# Designing a nanobody against Yersinia acyl carrier protein

The target is acyl carrier protein from Yersinia: MSVTDRSDNILYVDILQWLQKNLVMITNCPLSKINPDARLILDLHIDSLEILELVIEVEKKTAKPLADDVWLQWNTINDIVEYIMLTKVTE

The starting nanobody, numbered sequentially along its chain: QVQLQESGGGLVQAGGSLRLSCAASGTSFSIPYAGWYRQAPGKEREFVAAITSGGRAYYADSVKGRFTISRDNAKNTVYLQMNSLKPEDTAVYYCAVWVLYRDGRPLVRYWGQGTQVTVSS

Backbone model:
């Protein structure tokens, strides 16, 4: 599939900023720790209830239920951004 | 182990209201999050609303201001009040709950069997 780099960069940045804002609110982590390669559990110490709140925010953002096994595979912030980008591309 | 019973669907005129209920039964569990989803014919299932045990609510943009999610923690029951209904709200509505068992099993999401909502113009 051919994809324009400029459109993907704009979408990526928008989603990342949205996710960072929500993670600050959910976890109370400072924004400076919430970068694309930060690991949800190992770097941000997110617990199971915080993960659920994040899942619901992502479901609201995409308007789609998040498959049960998809979020269990998320390791980093970027994994979530890529998931959301994928849902926007296939629409 | 957890059983969900949905009710309250039906046929209603545009502009009307319906109240959906979803009662969770079973033993030794809690529900940190519960929600409503819907699926119209030929479309993918979509998020409608969710609520935490503490009462914080989330809404899809398409229903915000018209739908209200609430819960009764004592009864493990989740409600969706649907006002100002539109034909595009026609769908099968599914309750879903995230369940936390006291025996240490992982967090699990259960789905109801769905209830039909039909909004005529």
């Amino acid at each position: 599939m051919s994809v324009t780099d400029r459109s993907d960069n704009i979408l990526y940045v928008d989603i990342l900023q949205w996710l960072q804002k929500n993670l600050v609110m959910i976890t109370n982590c400072p924004l400076s720790k919430i970068n694309p390669d930060a690991r949800l559990i190992l770097d941000l110490h997110i617990d199971s209830l915080e993960i659920l709140e994040l899942v619901i925010e992502v479901e609201k953002k995409t308007a789609k239920p998040l498959a049960d096994d998809v979020w269990l595979q998320w390791n980093t912030i970027n994994d979530i951004v890529e998931y959301i980008m994928l849902t926007k591309v296939t629409e | 182990q957890v059983q969900l019973q949905e009710s309250g669907g039906g046929l209603v005129q545009a502009g009307g209201s319906l109240r959906l209920s979803c009662a969770a039964s079973g033993t030794s569990f809690s529900i940190p999050y519960a929600g409503w989803y819907r699926q119209a014919p030929g479309k993918e299932r979509e998020f409608v609303a969710a609520i935490t045990s503490g009462g914080r609510a989330y809404y899809a943009d398409s229903v915000k201001g018209r739908f209200t999610i609430s819960r009764d923690n004592a009864k493990n029951t989740v409600y969706l009040q649907m006002n100002s209904l539109k034909p595009e709200d026609t769908a099968v509505y599914y309750c879903a709950v995230w369940v936390l068992y006291r025996d240490g099993r992982p967090l699990v999401r259960y789905w109801g069997q769905g209830t039909q909502v039909t909004v005529s113009s």

Every structure and binding outcome here is computed, and none has been measured.

## CDR1 and the target's helical face

The starting design is our first reference. Its Tyr33 rests against target Leu52, Glu53 and Ile56. Might mutating Tyr33 to Phe be expected to weaken binding?

Prediction: Yes, greatly. The candidate has no reliable bound pose and is dropped. Only a hydroxyl is removed, and the old contacts don't explain so large an effect.

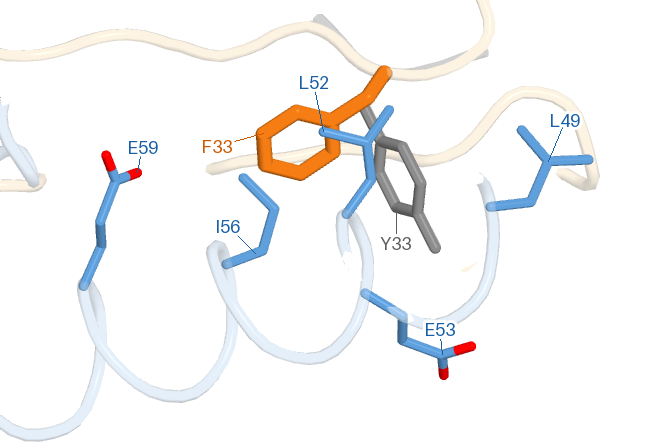
Tyr33 to Phe, overlaid on the reference pose near target Leu52, Glu53 and Ile56, with the old side chain gray, the new one orange and target residues blue. Dashes in these pictures mark polar contacts in a single prediction; some don't hold up in repeat predictions, and the text doesn't count them.

Next door, the binder's Pro32 touches target Leu49 and Leu52. Does mutating Pro32 to Leu hurt binding?

Prediction: No, binding is essentially unchanged, and the reference stays. Leucine keeps Leu49 but loses Leu52, suggesting that this second contact is dispensable.

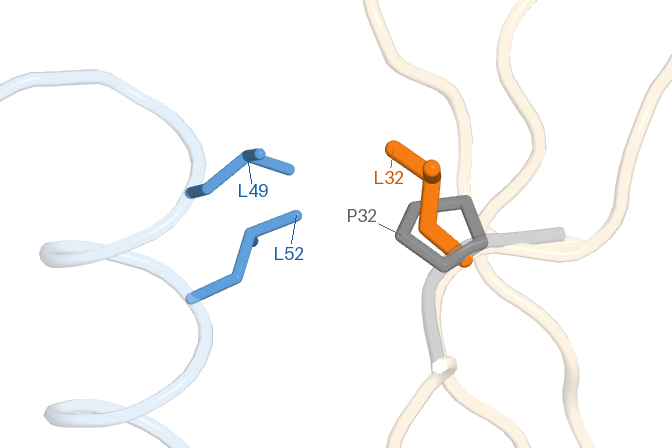
Pro32 to Leu beside target Leu49 and Leu52.

## The polar contacts of CDR2 and CDR3

Binder Tyr58 hydrogen-bonds to target Glu53 and lies against Ile56, Glu57 and Lys60. Binder Arg109 forms salt bridges with target Glu59 and Asp68 and a hydrogen bond to the Leu66 backbone. Is Tyr58 to Leu with Arg109 to Ile expected to increase affinity?

Prediction: No, a large decrease is expected, with no dependable pose. Neither aliphatic side chain can supply those polar bonds, though the blame can't be divided between them.

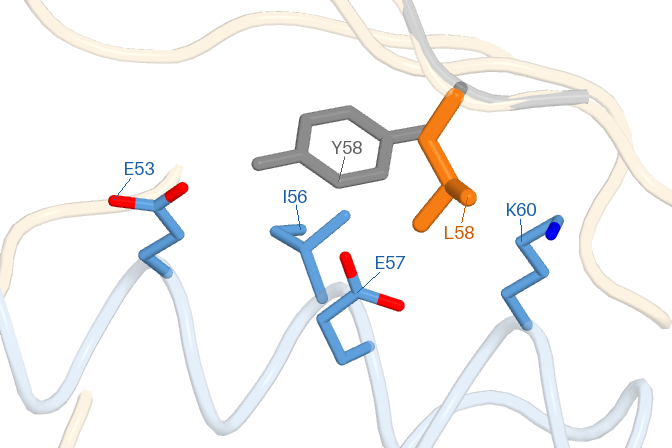
Tyr58 to Leu, overlaid on the reference pose near target Glu53, Ile56, Glu57 and Lys60.

Binder Trp98 contacts target Leu52 and Trp71. Does combining Trp98 to Met with Tyr58 to Ile and Arg109 to His make a better binder than the reference?

Prediction: No, a much poorer one, again without a convincing pose. Histidine is shorter than arginine and mostly uncharged, so it probably can't replace the salt bridges, but any of the three mutations could contribute.

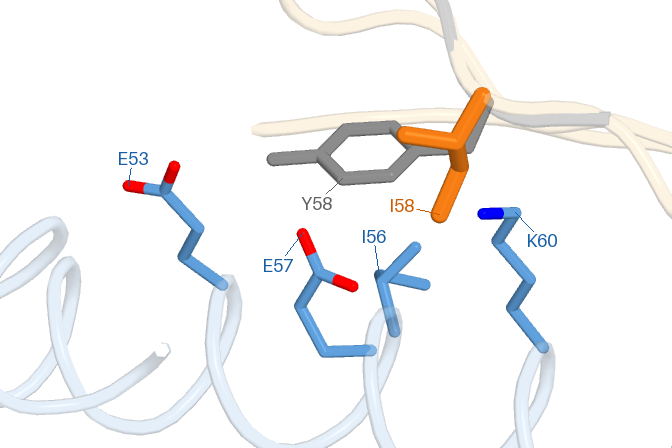
Tyr58 to Ile, overlaid on the reference pose near target Glu53, Ile56, Glu57 and Lys60.

## The hydrophobic patch around target Leu52 and Trp71

In CDR3, Leu107 leans on target Leu52. How would binding shift with Leu107 to Pro?

Prediction: It would probably strengthen greatly, and this candidate becomes the reference. Proline touches both Leu52 and Trp71 on the target. Binder Leu100 gains target Leu49, while Arg109 gives up its salt bridge to target Asp68. Proline restricts the backbone, so it may hold the loop in a shape that suits this greasy surface.

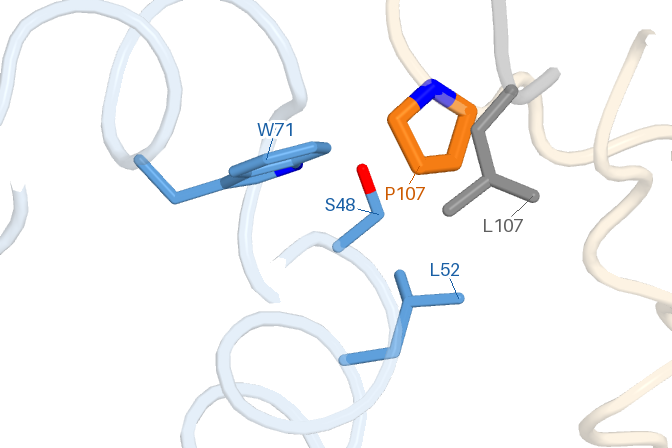
Leu107 to Pro near target Ser48, Leu52 and Trp71.

Binder Ala57, unlike Pro107, has no lasting target contact. Might Ala57 to Thr with Pro107 to Leu be expected to bind more poorly?

Prediction: Yes, much more poorly, so proline stays. Leu107 touches target Ser48 and Leu52 but misses Trp71, and binder Leu100 loses target Leu49. The Arg109 bridge to target Asp68 returns. Undoing the proline is the likely cause, although Thr57, still out of contact, may contribute.

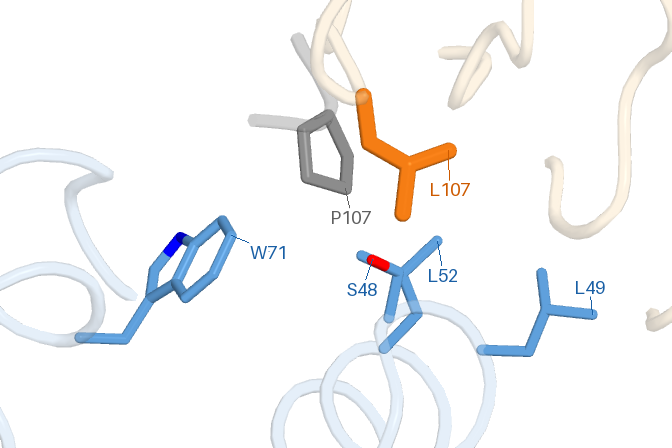
Pro107 to Leu near target Ser48, Leu49, Leu52 and Trp71.

In the reference, Tyr33 meets target Leu52, Glu53 and Ile56, Trp98 meets target Leu52, Val55 and Trp71, and Val108 has no steady partner. Does combining Tyr33 to Phe, Trp98 to Phe and Val108 to Thr hurt binding?

Prediction: No, it helps, and all three enter the reference. Phe33 keeps tyrosine's contacts, Phe98 adds target Ile56, and Thr108 stays clear of the target. Binder Leu100 picks up target Leu52, and Arg109 picks up target Trp71. The smaller ring at 98 may let the patch fit more snugly, but no mutation can be credited alone. Phe33 fared badly in the starting design, so its surroundings seem to matter.

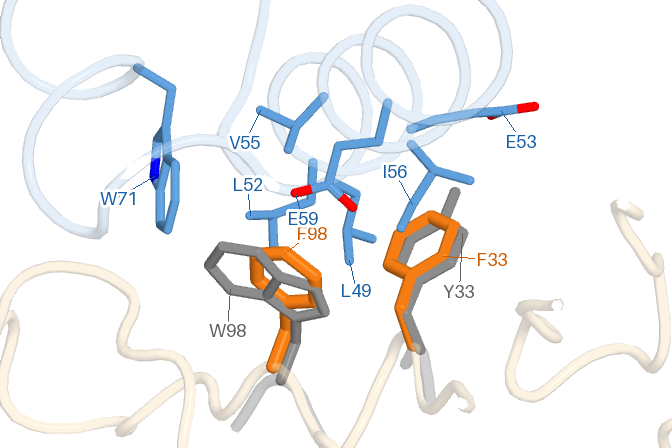
Trp98 to Phe and Tyr33 to Phe among target Leu52, Glu53, Val55, Ile56 and Trp71.

Binder Phe98 now sits among target Leu52, Val55, Ile56 and Trp71, while Tyr58 still bonds to target Glu53 and covers Ile56, Glu57 and Lys60. Is Tyr58 to Asn with Phe98 to Tyr expected to increase affinity?

Prediction: No, a decrease is expected. Tyr98 keeps its packing and adds a hydrogen bond to target Glu59. Asn58 hydrogen-bonds to target Lys60 but touches nothing else. The new bonds plausibly fail to repay the loss of Tyr58's broad ring contact.

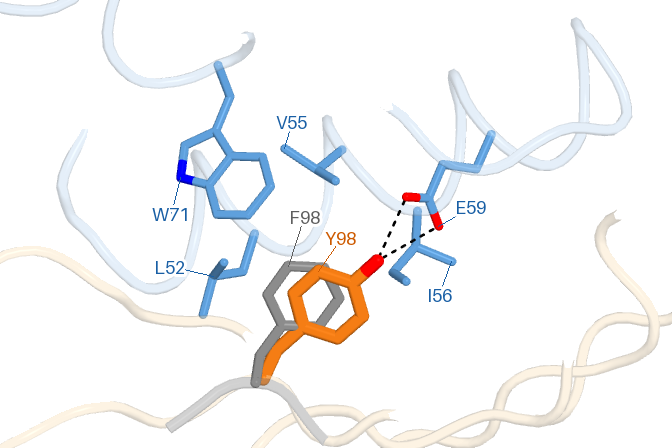
Phe98 to Tyr near target Leu52, Val55, Ile56, Glu59 and Trp71.

## Around target Ile56 and Glu59

Binder Ala50 touches target Ile56, Tyr59 only grazes target Lys60, and Arg109 engages target Glu59, Leu66 and Trp71. Do Ala50 to Met, Tyr59 to Asp and Arg109 to Gly together make a better binder?

Prediction: No, a far poorer one, with no reliable pose. Glycine removes the whole arginine side chain, and methionine may crowd the space alanine fills. Their effects can't be separated from that of Asp59.

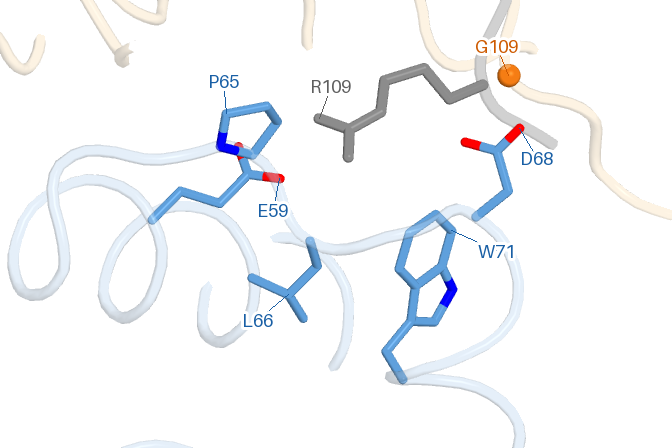
Arg109 to Gly, overlaid on the reference pose near target Glu59, Leu66, Asp68 and Trp71.

Binder Phe33 lies across target Leu52, Glu53 and Ile56. How would binding shift with Phe33 to Lys?

Prediction: It would likely weaken sharply. Lysine keeps Ile56 and makes a salt bridge to target Glu59, but leaves Leu52 and Glu53. Binder Phe98 loses target Ile56, and Leu100 loses target Leu49 and Leu52. Even with a few gains elsewhere, including the Arg109 bridge to target Asp68, charge seems a poor trade for hydrophobic packing here.

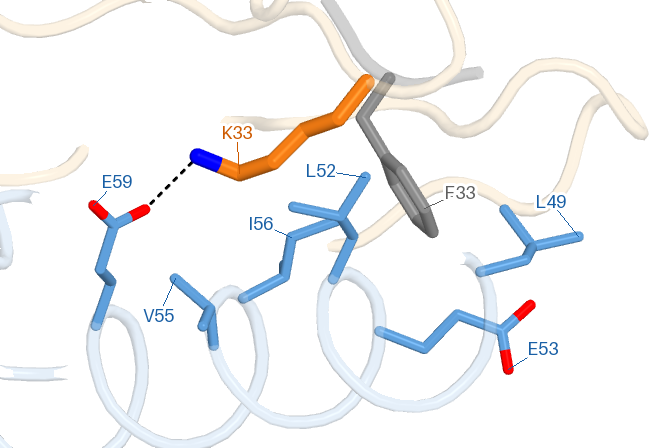
Phe33 to Lys near target Leu52, Glu53, Ile56 and Glu59.

Binder Tyr58 spans target Glu53 to Lys60, Tyr59 skims Lys60, and Phe98 fills the hydrophobic patch. Might Tyr58 to His, Tyr59 to Phe and Phe98 to Ile together be expected to bind more poorly?

Prediction: Yes, far more poorly. His58 keeps the Glu53 hydrogen bond and Ile56 but loses target Glu57 and Lys60. Ile98 loses target Val55 and Ile56, while Phe59 remains peripheral. Binder Phe33 also slips off target Leu52 and Glu53, and Arg56 loses its bridge to Glu53. The smaller side chains probably leave the interface underfilled, despite some new contacts elsewhere.

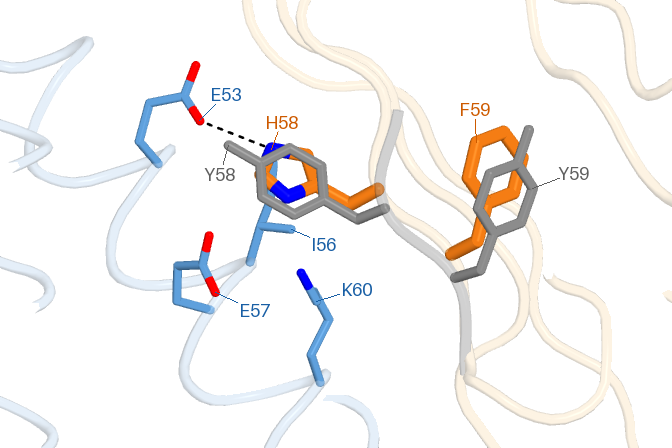
Tyr58 to His and Tyr59 to Phe near target Glu53, Ile56, Glu57 and Lys60.

## The rim and the loops beside it

Binder Pro32 touches target Leu49, whereas Ser53 and Ala57 make no steady contact. Does combining Pro32 to Leu, Ser53 to Ile and Ala57 to Thr hurt binding?

Prediction: Yes, badly. Leu32 adds target Leu52, and Ile53 and Thr57 remain out of contact. However, binder Phe98 loses target Val55 and Ile56, and Leu100 loses target Leu49. Leu32 alone was neutral earlier, so the CDR2 mutations may act indirectly through loop shape, though that is uncertain.

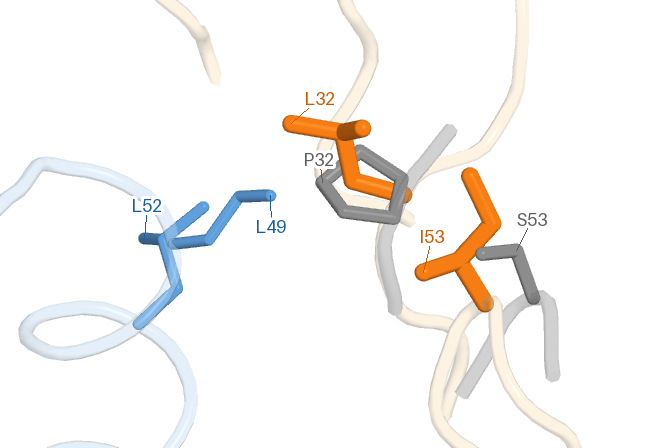
Pro32 to Leu and Ser53 to Ile, with target Leu49 and Leu52.

Binder Leu100 rests on target Leu49 and Leu52, Tyr59 brushes target Lys60, and Arg109 bridges to target Glu59. Is combining Tyr59 to Arg, Leu100 to Phe and Arg109 to Tyr expected to increase affinity?

Prediction: No, a steep decrease is expected, and no convincing pose emerges. Tyrosine can't form arginine's salt bridge, a plausible cause that is entangled with the other two mutations.

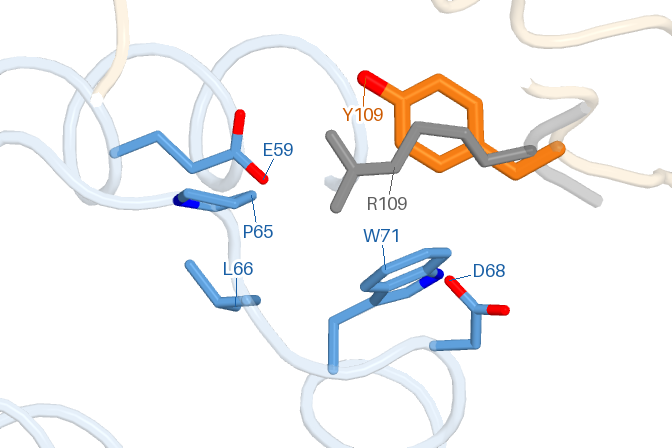
Arg109 to Tyr, overlaid on the reference pose near target Glu59, Leu66, Asp68 and Trp71.

Does Tyr59 to His alone, at that glancing contact with target Lys60, make a better binder?

Prediction: No, the two are on par, and the reference stays. Histidine is just as peripheral, which probably explains the tolerance. Binder Phe98 loses target Val55 and Arg109 loses target Trp71 without evident cost.

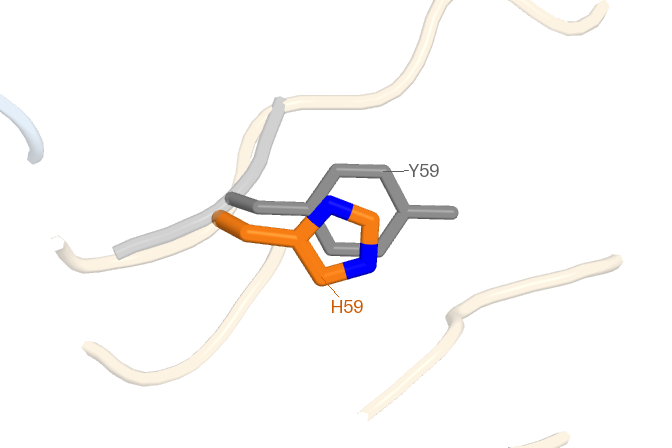
Tyr59 to His, with no target residue close enough to be drawn.

Back in CDR3, Leu100 covers the two target leucines and Arg109 holds target Glu59, Leu66 and Trp71. How would binding shift with just Leu100 to Phe and Arg109 to Tyr?

Prediction: It would likely weaken greatly, again with no dependable pose. This pair is therefore damaging even without Arg59. Lost charge at 109, extra bulk at 100, or both could be responsible.

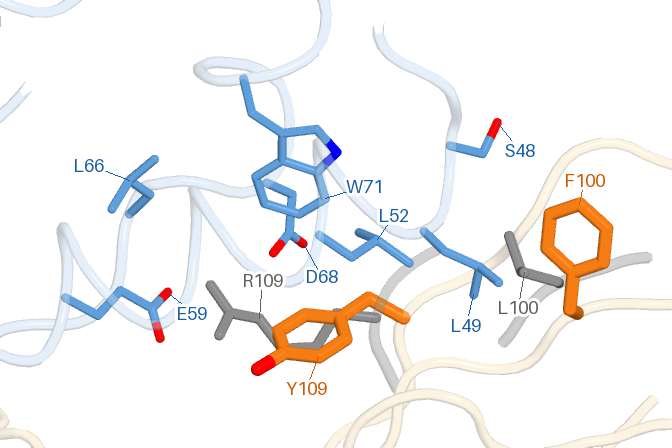
Arg109 to Tyr and Leu100 to Phe, overlaid on the reference pose near target Leu49, Leu52, Glu59 and Trp71.

## The side chains facing target Leu52 and Ile56

Binder Phe33 contacts target Leu52, Glu53 and Ile56, and Tyr59 sits at the edge by target Lys60. Might Phe33 to Met with Tyr59 to Asp be expected to bind more poorly?

Prediction: No, it should bind better, and both mutations join the reference. Met33 keeps all three contacts, while Asp59 only skims Lys60. Binder Phe47 gains target Ile56, Pro32 moves from target Leu49 to Leu52, and Leu100 trades both leucines for target Ser48. Flexible methionine may fit the surface better, and aspartate may complement the lysine's charge, but neither is tested alone.

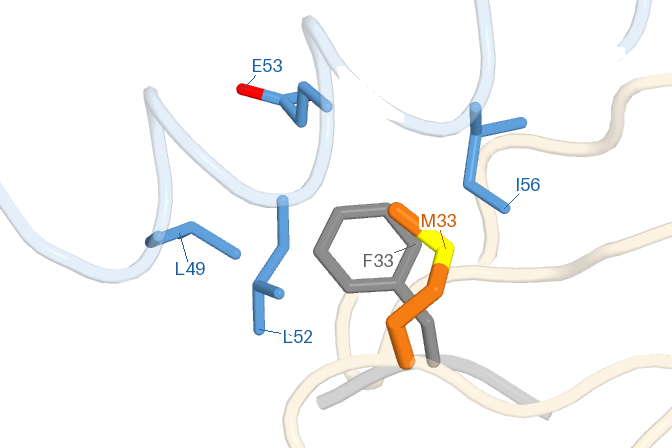
Phe33 to Met near target Leu49, Leu52, Glu53 and Ile56.

Binder Asp59 grazes target Lys60, and Phe98 still contacts target Leu52, Val55, Ile56 and Trp71. Does Asp59 to Ser with Phe98 to Pro hurt binding?

Prediction: Yes, severely, and the reference stays. Ser59 remains marginal, but Pro98 keeps only Leu52 and the pose shifts. Binder Glu44 loses its salt bridge to target Lys64, Pro32 leaves target Leu52, and Arg109 leaves target Trp71. Proline probably can't fill the ring's space and may distort the backbone.

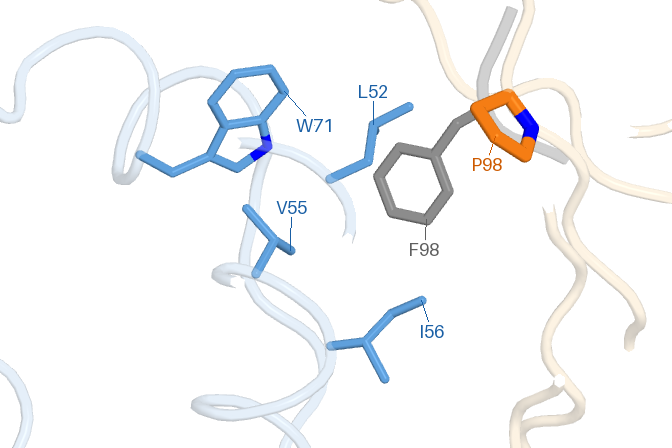
Phe98 to Pro near target Leu52, Val55, Ile56 and Trp71.

## What this target wants

The best design carries Met33, Asp59, Phe98, Pro107 and Thr108. It has a confidently modelled interface and is predicted to bind far better than the start.

Its sequence: QVQLQESGGGLVQAGGSLRLSCAASGTSFSIPMAGWYRQAPGKEREFVAAITSGGRAYDADSVKGRFTISRDNAKNTVYLQMNSLKPEDTAVYYCAVFVLYRDGRPPTRYWGQGTQVTVSS

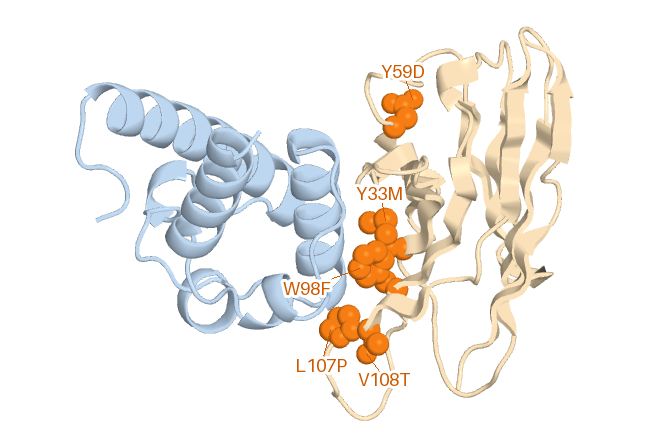
The final complex, with the target pale blue, the binder pale orange and side chains that differ from the start as orange spheres.

The predictions favor close hydrophobic packing over target Leu52, Val55, Ile56 and Trp71. On the binder, that means an aromatic ring at 98, best represented by Phe, an uncharged side chain such as Met at 33, and Pro at 107, the one improvement traced to a single mutation.

Around that patch, they favor keeping binder Tyr58 against target Glu53, Ile56 and Glu57, and Arg109 paired with target Glu59 and the Leu66 backbone. Every candidate replacing either is predicted to bind worse, though always with other mutations present. The framework contributes too, in positions never varied: Tyr37 bonds to target Glu59, Glu44 pairs with target Lys64, Phe47 lies along the target from Ile56 to Ala63, and Arg45 and Trp111 touch target Pro65.

Binder positions 32 and 59 look more forgiving. The predictions argue against Lys at 33, against Ile or Pro at 98, and against giving up broad packing for an extra hydrogen bond or salt bridge.